# Side-chain preferences of a minibinder against a Streptomyces DciA protein

The surface covered by the binder is a short helix and its neighbouring loops on a DciA family protein from Streptomyces. The helix exposes a tryptophan, a tyrosine and several polar side chains, and a proline-rich loop lies alongside. The binder, a helical protein of 88 residues, meets this patch with its second and third helices. All structures and binding effects described here are computed, and none is measured.

Target sequence, possibly one domain of the protein: MTERRMVAPAADGSVLAQFNNILAAAAPELAGHVRAVQFDADIGRLDVTPDAPAYGTQLRWRAPELIEAANERVQGANVRAVHIQGPGPPRRPPTRPCIR

Starting binder: SRQVRELERMFRENERMFDRLLRMASGEHRRRLEDLRRFQRSMHRDVMARINAVTDPREKQDLIDLLREHLMAVRMELEKIEYEILNQ

Folding the sequences together gives this model.
């Protein structure tokens, strides 16, 4: 078994893999209400989707702490921004209760 | 100020809607309402405290705009939950 020179993991994969830990450190009240969608390491943008727009406003309020926690936990991540991803202003889409 | 009074009115209107819907809700709907109410109360308290502490007028206006958007988003979620309750 040959020990290879360490290659830092891709920051986009590491930020996503650690997102729940990052969230717990920075804004535990959002646990279960937001999920990470992608991290664009080239520009440092973490895309996050909330379960409802109200949790998106909290994300904007807590974004500095989230950025700080991500950079503390994922060396080399260089997170610069949190982008709330989702459809435009909420609308009443046609939906049917699925199931049952 | 006028804008702060508007924010407090919006919060109270949402609180009245929470009271009404919680009398009708059970199961998952009740849990969603209770979680959202706790979340709104916490955020309203925290952001309003910052609004009252900040002296820079631009920062104050940004916080007012954030809290207004939050209160509107909570109302929209309440209306969605109401629709689900009435149509189950």

Initially, binder Met43, Val47, Arg50, Leu63 and Leu66 surround target Trp61. Binder His70 hydrogen-bonds to target Thr57, and binder Ala73 rests against target Pro53 and Ala54. All substitutions are in the binder, and each mutant is compared with the template, the best design up to that point.

## 1. R45K, H70F and A73I

With R45K, H70F and A73I, predicted binding is much weaker, and no reliable pose emerges. Binder Arg45, on helix 2, has no stable target contact to lose. On helix 3, phenylalanine cannot reproduce the histidine's hydrogen bond to target Thr57, and isoleucine adds bulk beside target Pro53 and Ala54. Either could be responsible.

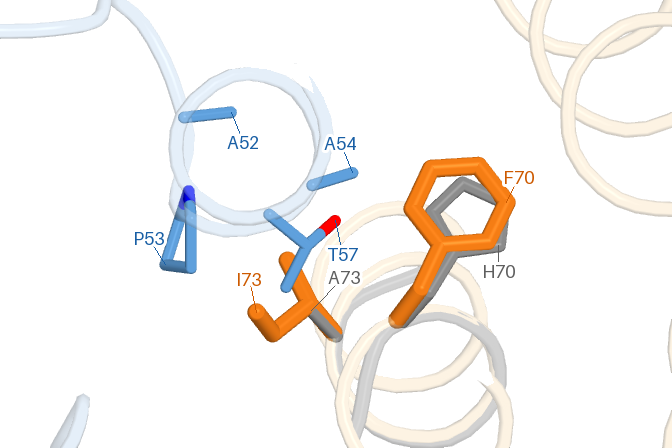
A73I and H70F on the template's pose near target Ala52, Pro53, Ala54 and Thr57, with old side chains gray, new ones orange and target residues blue. Only one of the repeated predictions is pictured each time, with dashes for its possible hydrogen bonds; a bond that most other predictions lack is treated as absent in the text.

## 2. A73I

A73I alone sends computed binding sharply down, again without a dependable pose. It therefore suffices to cause a loss like the preceding one. Alanine's methyl group fits against target Pro53 and Ala54, where a branched side chain probably has no room.

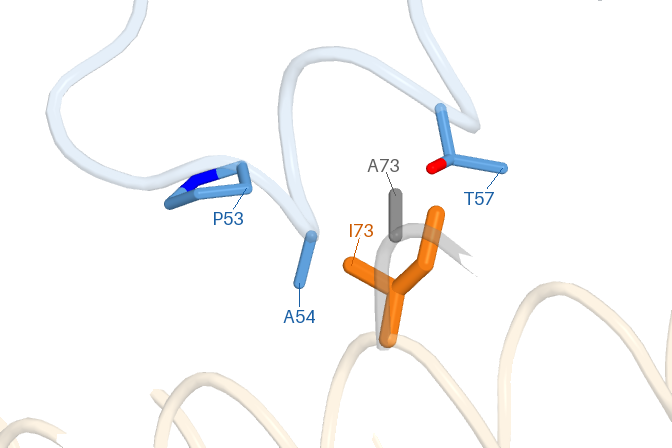
A73I beside target Pro53, Ala54 and Thr57.

## 3. R50E, L66K and E77A

Predicted affinity falls steeply with R50E, L66K and E77A, and the binder's placement becomes uncertain. In the template, binder Arg50 and Leu66 both lie against target Trp61, while binder Glu77 touches target Ala52. Shortening one neighbour of the indole ring and charging another plausibly spoils the packing, although the individual effects are unresolved.

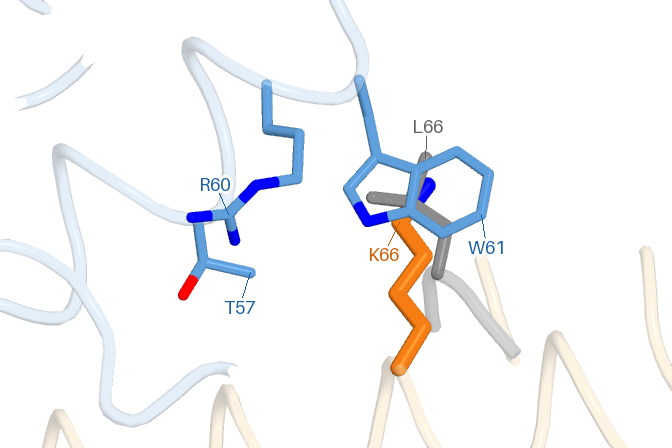
L66K with target Thr57, Arg60 and Trp61.

## 4. H44F

The predicted effect of H44F is positive, and this mutant becomes the template. Neither side chain at this helix 2 position contacts the target consistently. Binder His70, however, now touches target Ala54 and hydrogen-bonds to its backbone. The benefit seems indirect, perhaps through a change in how the binder's helices sit together.

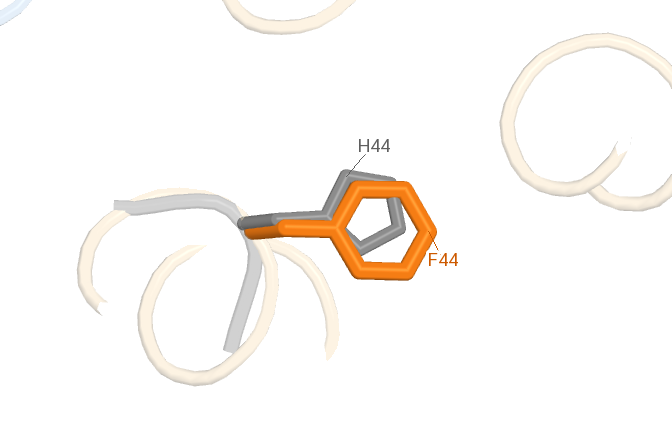
H44F, with the old binder laid onto the new pose and no target residue close enough to draw.

## 5. L36K, V47A and H70F

Combining L36K, V47A and H70F makes predicted binding far weaker and leaves no trustworthy pose. Lysine puts a charge where binder Leu36 grazes target Ala54 and Tyr55, and alanine offers target Trp61 less surface than valine does. Phenylalanine cannot make binder His70's hydrogen bonds to target Ala54 and Thr57. Any of these may contribute.

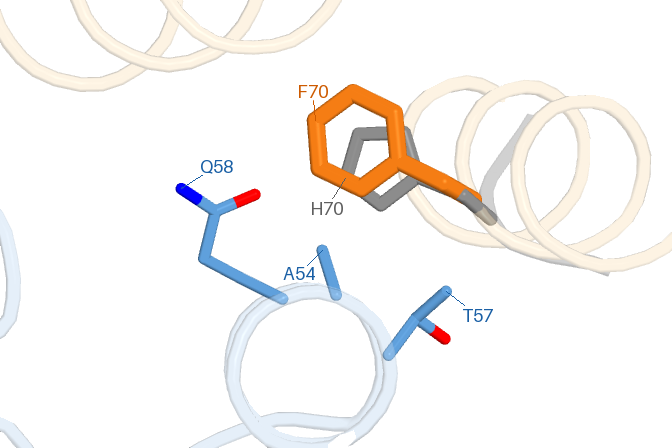
H70F beside target Ala54, Thr57 and Gln58.

## 6. A73R and E77R

For A73R with E77R, predicted affinity is much lower, and the complex cannot be modelled with assurance. Long, positive side chains replace those that meet the target from Ala52 to Ala54. Crowding at binder position 73 would agree with the isoleucine result, though the charge reversal at 77 may also matter.

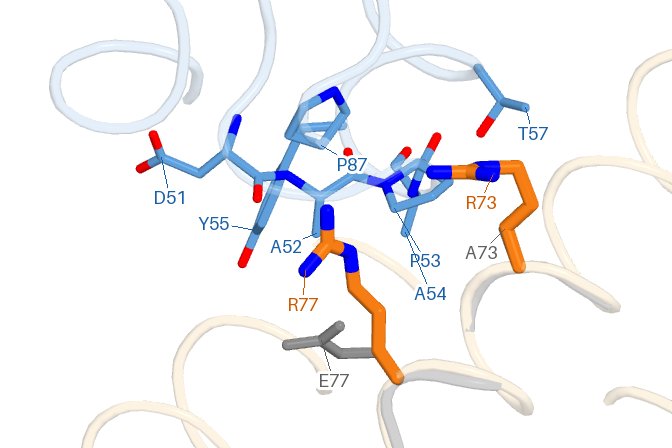
A73R and E77R on the template's pose, near target Asp51 to Tyr55, Thr57 and Pro87.

## 7. D46N

Computed binding goes down with D46N. Binder Asp46, on helix 2, touches target Trp61 in the template, whereas asparagine keeps no regular contact. Since the two are nearly the same size, the charge may help position this side chain.

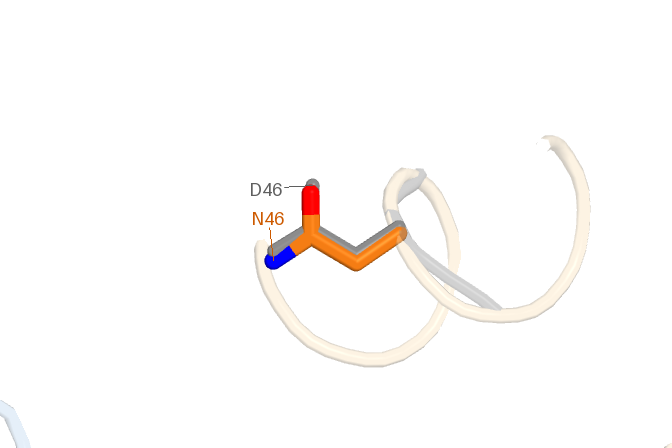
D46N, with the old binder laid onto the new pose and no target residue within drawing range.

## 8. M43N, L63M and H70F

M43N, L63M and H70F together have a negative predicted effect. Binder Asn43 hydrogen-bonds to target Gln58 but lacks methionine's reach to target Thr57 and Trp61. Binder Met63 still meets Trp61, while binder Phe70 retains only packing on target Ala54.

Elsewhere, binder Leu36 gains contact with target Tyr55, but binder Asp46 and Val47 leave target Trp61, and binder Leu66 leaves target Arg60. The new interactions apparently fail to offset the reduced cover of the tryptophan and the loss of the histidine's hydrogen bonds.

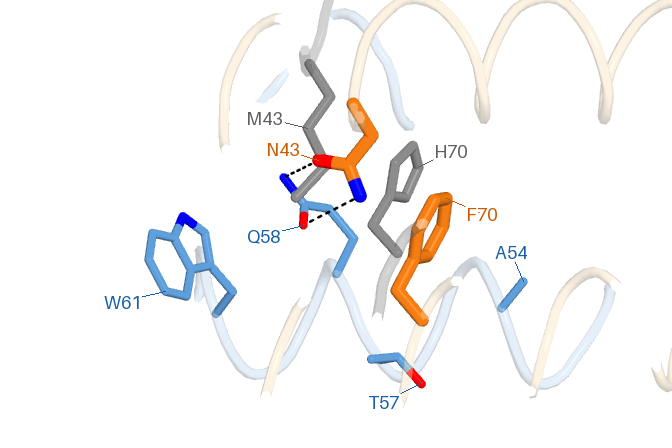
H70F and M43N with target Ala54, Thr57, Gln58 and Trp61.

## 9. D35Y and F39Q

Predicted affinity rises with D35Y and F39Q, and both are carried forward. On helix 2, binder Tyr35 keeps aspartate's contact with target His33, reaches target Tyr55 and hydrogen-bonds to the backbone of target Glu29. Binder Gln39 gives up phenylalanine's contact with Tyr55 but stays against target Glu29 and Gln58, hydrogen-bonding to the latter. This partly polar edge seems to suit hydrogen-bonding groups, though neither substitution can be credited alone.

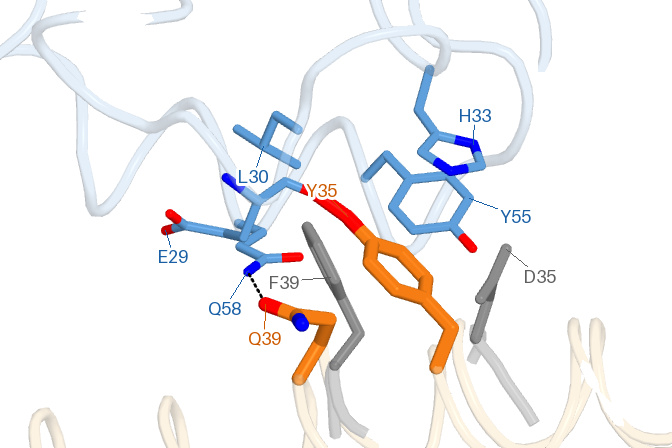
F39Q and D35Y with target Glu29, Leu30, His33, Tyr55 and Gln58.

## 10. Q39M and L66I

Under Q39M and L66I, predicted binding is considerably weaker. The binder shifts, and its Met39 lies against target Ala54, Tyr55 and Gln58 without glutamine's hydrogen bond. Binder Ile66 keeps target Arg60 and Trp61 but loses target Thr57. Isoleucine branches closer to the backbone than leucine, so shape may matter here as well as hydrophobicity.

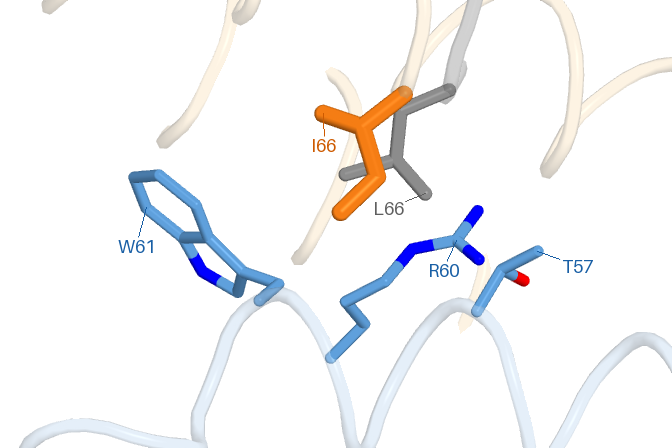
L66I with target Thr57, Arg60 and Trp61.

## 11. A73P

A73P has a strongly negative predicted effect and yields no credible pose. Proline is compact, but it lacks the backbone NH that a helix needs. It probably distorts helix 3 just where alanine approaches target Pro53 and Ala54.

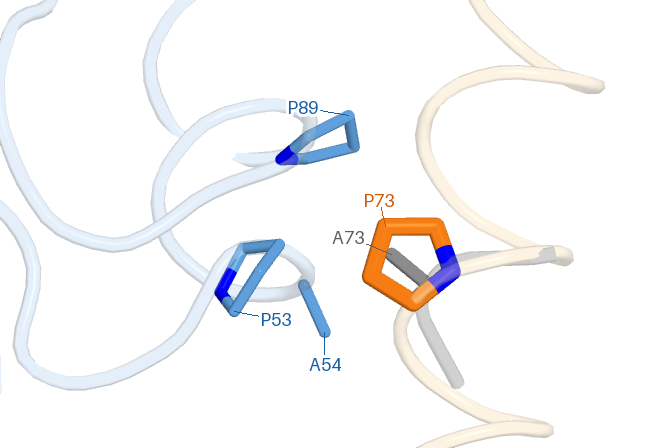
A73P on the template's pose, near target Pro53, Ala54 and Pro89.

## 12. L66E

Predicted affinity drops heavily with L66E, and the pose is unresolved. Leucine sits among target Thr57, Arg60 and Trp61. Although glutamate could in principle pair with the arginine, burying a carboxylate in place of this nonpolar packing is probably too costly.

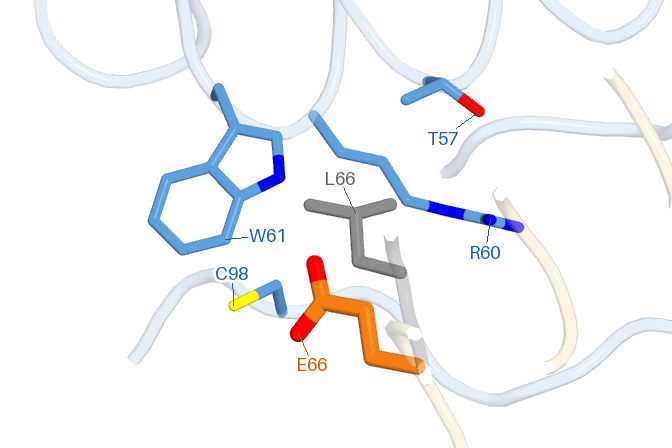
L66E with target Thr57, Arg60, Trp61 and Cys98.

## 13. Y35K, Q39D and E69W

With Y35K, Q39D and E69W, computed binding goes up, and all three enter the template. Binder Lys35 preserves the hydrogen bond to the target Glu29 backbone, without tyrosine's packing on target His33 and Tyr55. Binder Asp39 loses the hydrogen bond to target Gln58 and only brushes the surface.

On helix 3, binder Trp69 exchanges glutamate's contact with target Thr57 and salt bridge to target Arg60 for packing on target Pro89. Binder Met76 regains target Pro90, while binder Met43 leaves Thr57. Aromatic rings pack well against proline, so the loop contacts are a plausible, though not isolated, source of the gain.

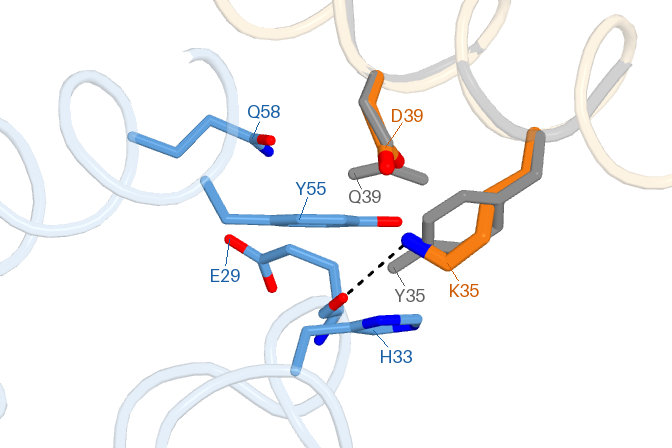
Y35K and Q39D near target Glu29, His33, Tyr55 and Gln58, with the old binder laid onto the new pose.

## 14. D39E, A73L and M76S

The mutant bearing D39E, A73L and M76S has far lower predicted affinity and no settled pose. Leucine enlarges binder position 73, making crowding at target Pro53 and Ala54 a likely cause. Serine also removes methionine's reach toward target Pro90, and glutamate extends a negative charge near target Glu29.

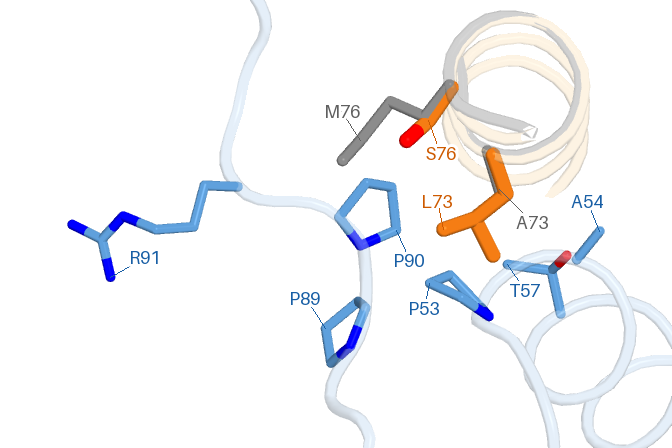
A73L and M76S on the template's pose, near target Pro53, Ala54, Thr57, Pro89, Pro90 and Arg91.

## 15. L36V, D46N and R75T

L36V, D46N and R75T lower computed binding greatly, leaving the binder's position in doubt. The contacts explain little: binder Leu36 and Asp46 only skim target Ala54 and Trp61, respectively, and binder Arg75 has no persistent partner. D46N is unfavorable alone in mutant 7, and valine and threonine may add to the loss by destabilizing the helices.

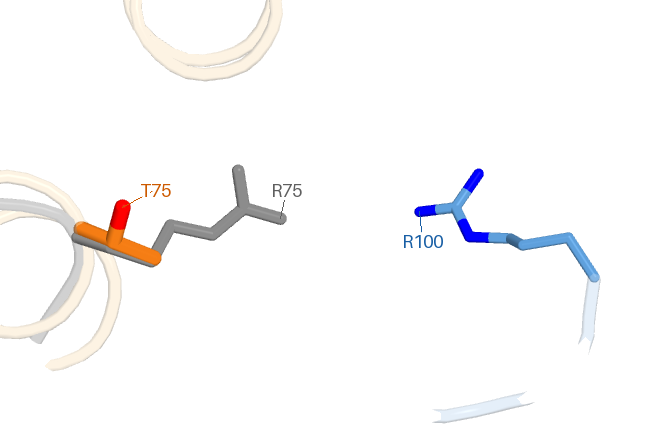
R75T on the template's pose, with target Arg100.

## 16. K35L and D39E

Predicted binding is markedly weaker with K35L and D39E. Binder Leu35 loses the hydrogen bond to the target Glu29 backbone and makes only glancing contact. The longer binder Glu39 presses against Glu29, bringing like charges together. Repulsion that the shorter aspartate largely avoids may compound the lost bond.

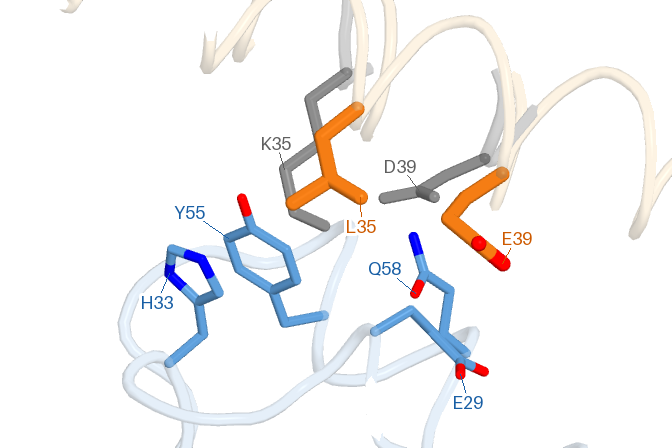
D39E and K35L with target Glu29, His33, Tyr55 and Gln58.

## 17. D39L, L63A and H70F

D39L, L63A and H70F produce a large fall in predicted affinity. In a displaced pose, binder Leu39 meets target Tyr55 and Gln58, but binder Ala63 no longer reaches target Trp61, and binder Phe70 touches target Ala54 and Thr57 without a hydrogen bond. Binder Lys35 switches its hydrogen bonding from target Glu29 to His33 and the Ala31 backbone. Binder Leu66 and Met76 lose target Arg60 and Pro90, respectively. New contacts at the edge seem a poor exchange for these losses.

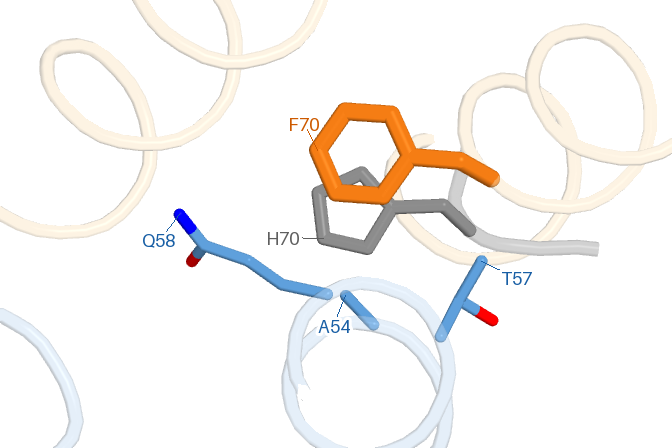
H70F with target Ala54, Thr57 and Gln58.

## 18. D39R

The predicted effect of D39R is severely negative, with no convincing pose. Arginine might be expected to complement target Glu29, which aspartate scarcely touches. Its length or its proximity to binder Lys35 may interfere, but the contacts do not establish a cause.

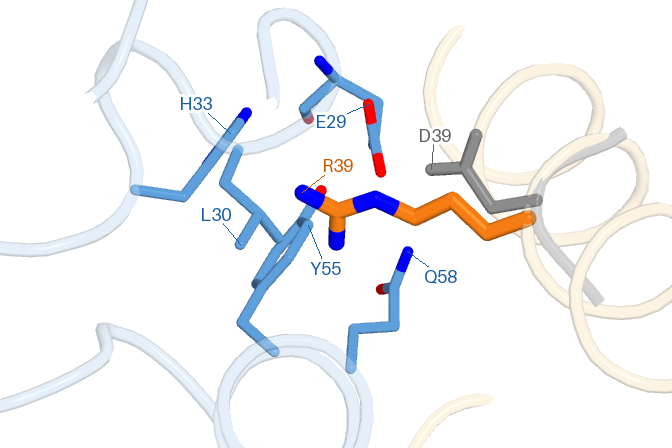
D39R on the template's pose, near target Glu29, Leu30, His33, Tyr55 and Gln58.

## 19. V74M

V74M brings computed binding far down, and no pose can be assigned reliably. Binder Val74, on helix 3, makes only marginal contact with target Ala54. Methionine may crowd this close approach or disturb the binder's own packing.

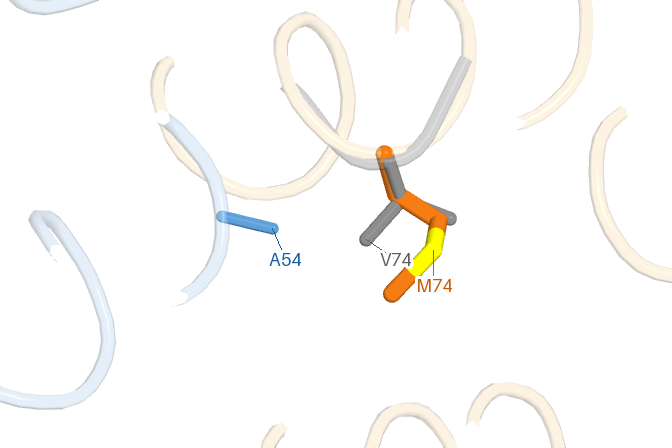
V74M on the template's pose, beside target Ala54.

## What the predictions favor

The best design is mutant 13, which differs from the start by D35K, F39D, H44F and E69W. Its predicted binding is much stronger, and its interface is modelled with confidence.

Final binder: SRQVRELERMFRENERMFDRLLRMASGEHRRRLEKLRRDQRSMFRDVMARINAVTDPREKQDLIDLLRWHLMAVRMELEKIEYEILNQ

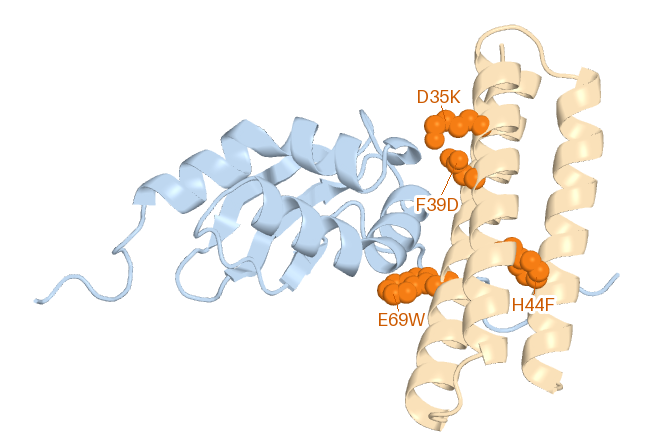
The final complex, with the target pale blue, the binder pale orange and side chains that differ from the start as orange spheres.

The predictions favor enclosing target Trp61 with binder Met43, Val47, Leu63, Leu66 and the long side chain of Arg50. Mutants that shorten these residues or put a charge at 66 all lose predicted affinity, though only L66E is tested alone. Binder position 73 needs alanine's small, helix-compatible shape against target Pro53 and Ala54, and its neighbour Val74 is best not enlarged. Binder His70 supplies a hydrogen bond to target Thr57, and phenylalanine there appears only in unfavorable combinations.

At the edges, the models favor a hydrogen-bond donor at binder position 35 for the target Glu29 backbone, and aspartate or glutamine at 39, avoiding arginine and probably glutamate. Binder Trp69 and Met76 provide broad nonpolar surfaces for target Pro89 and Pro90. Binder Phe44 and Asp46 are also preferred, despite having little or no direct contact with the target.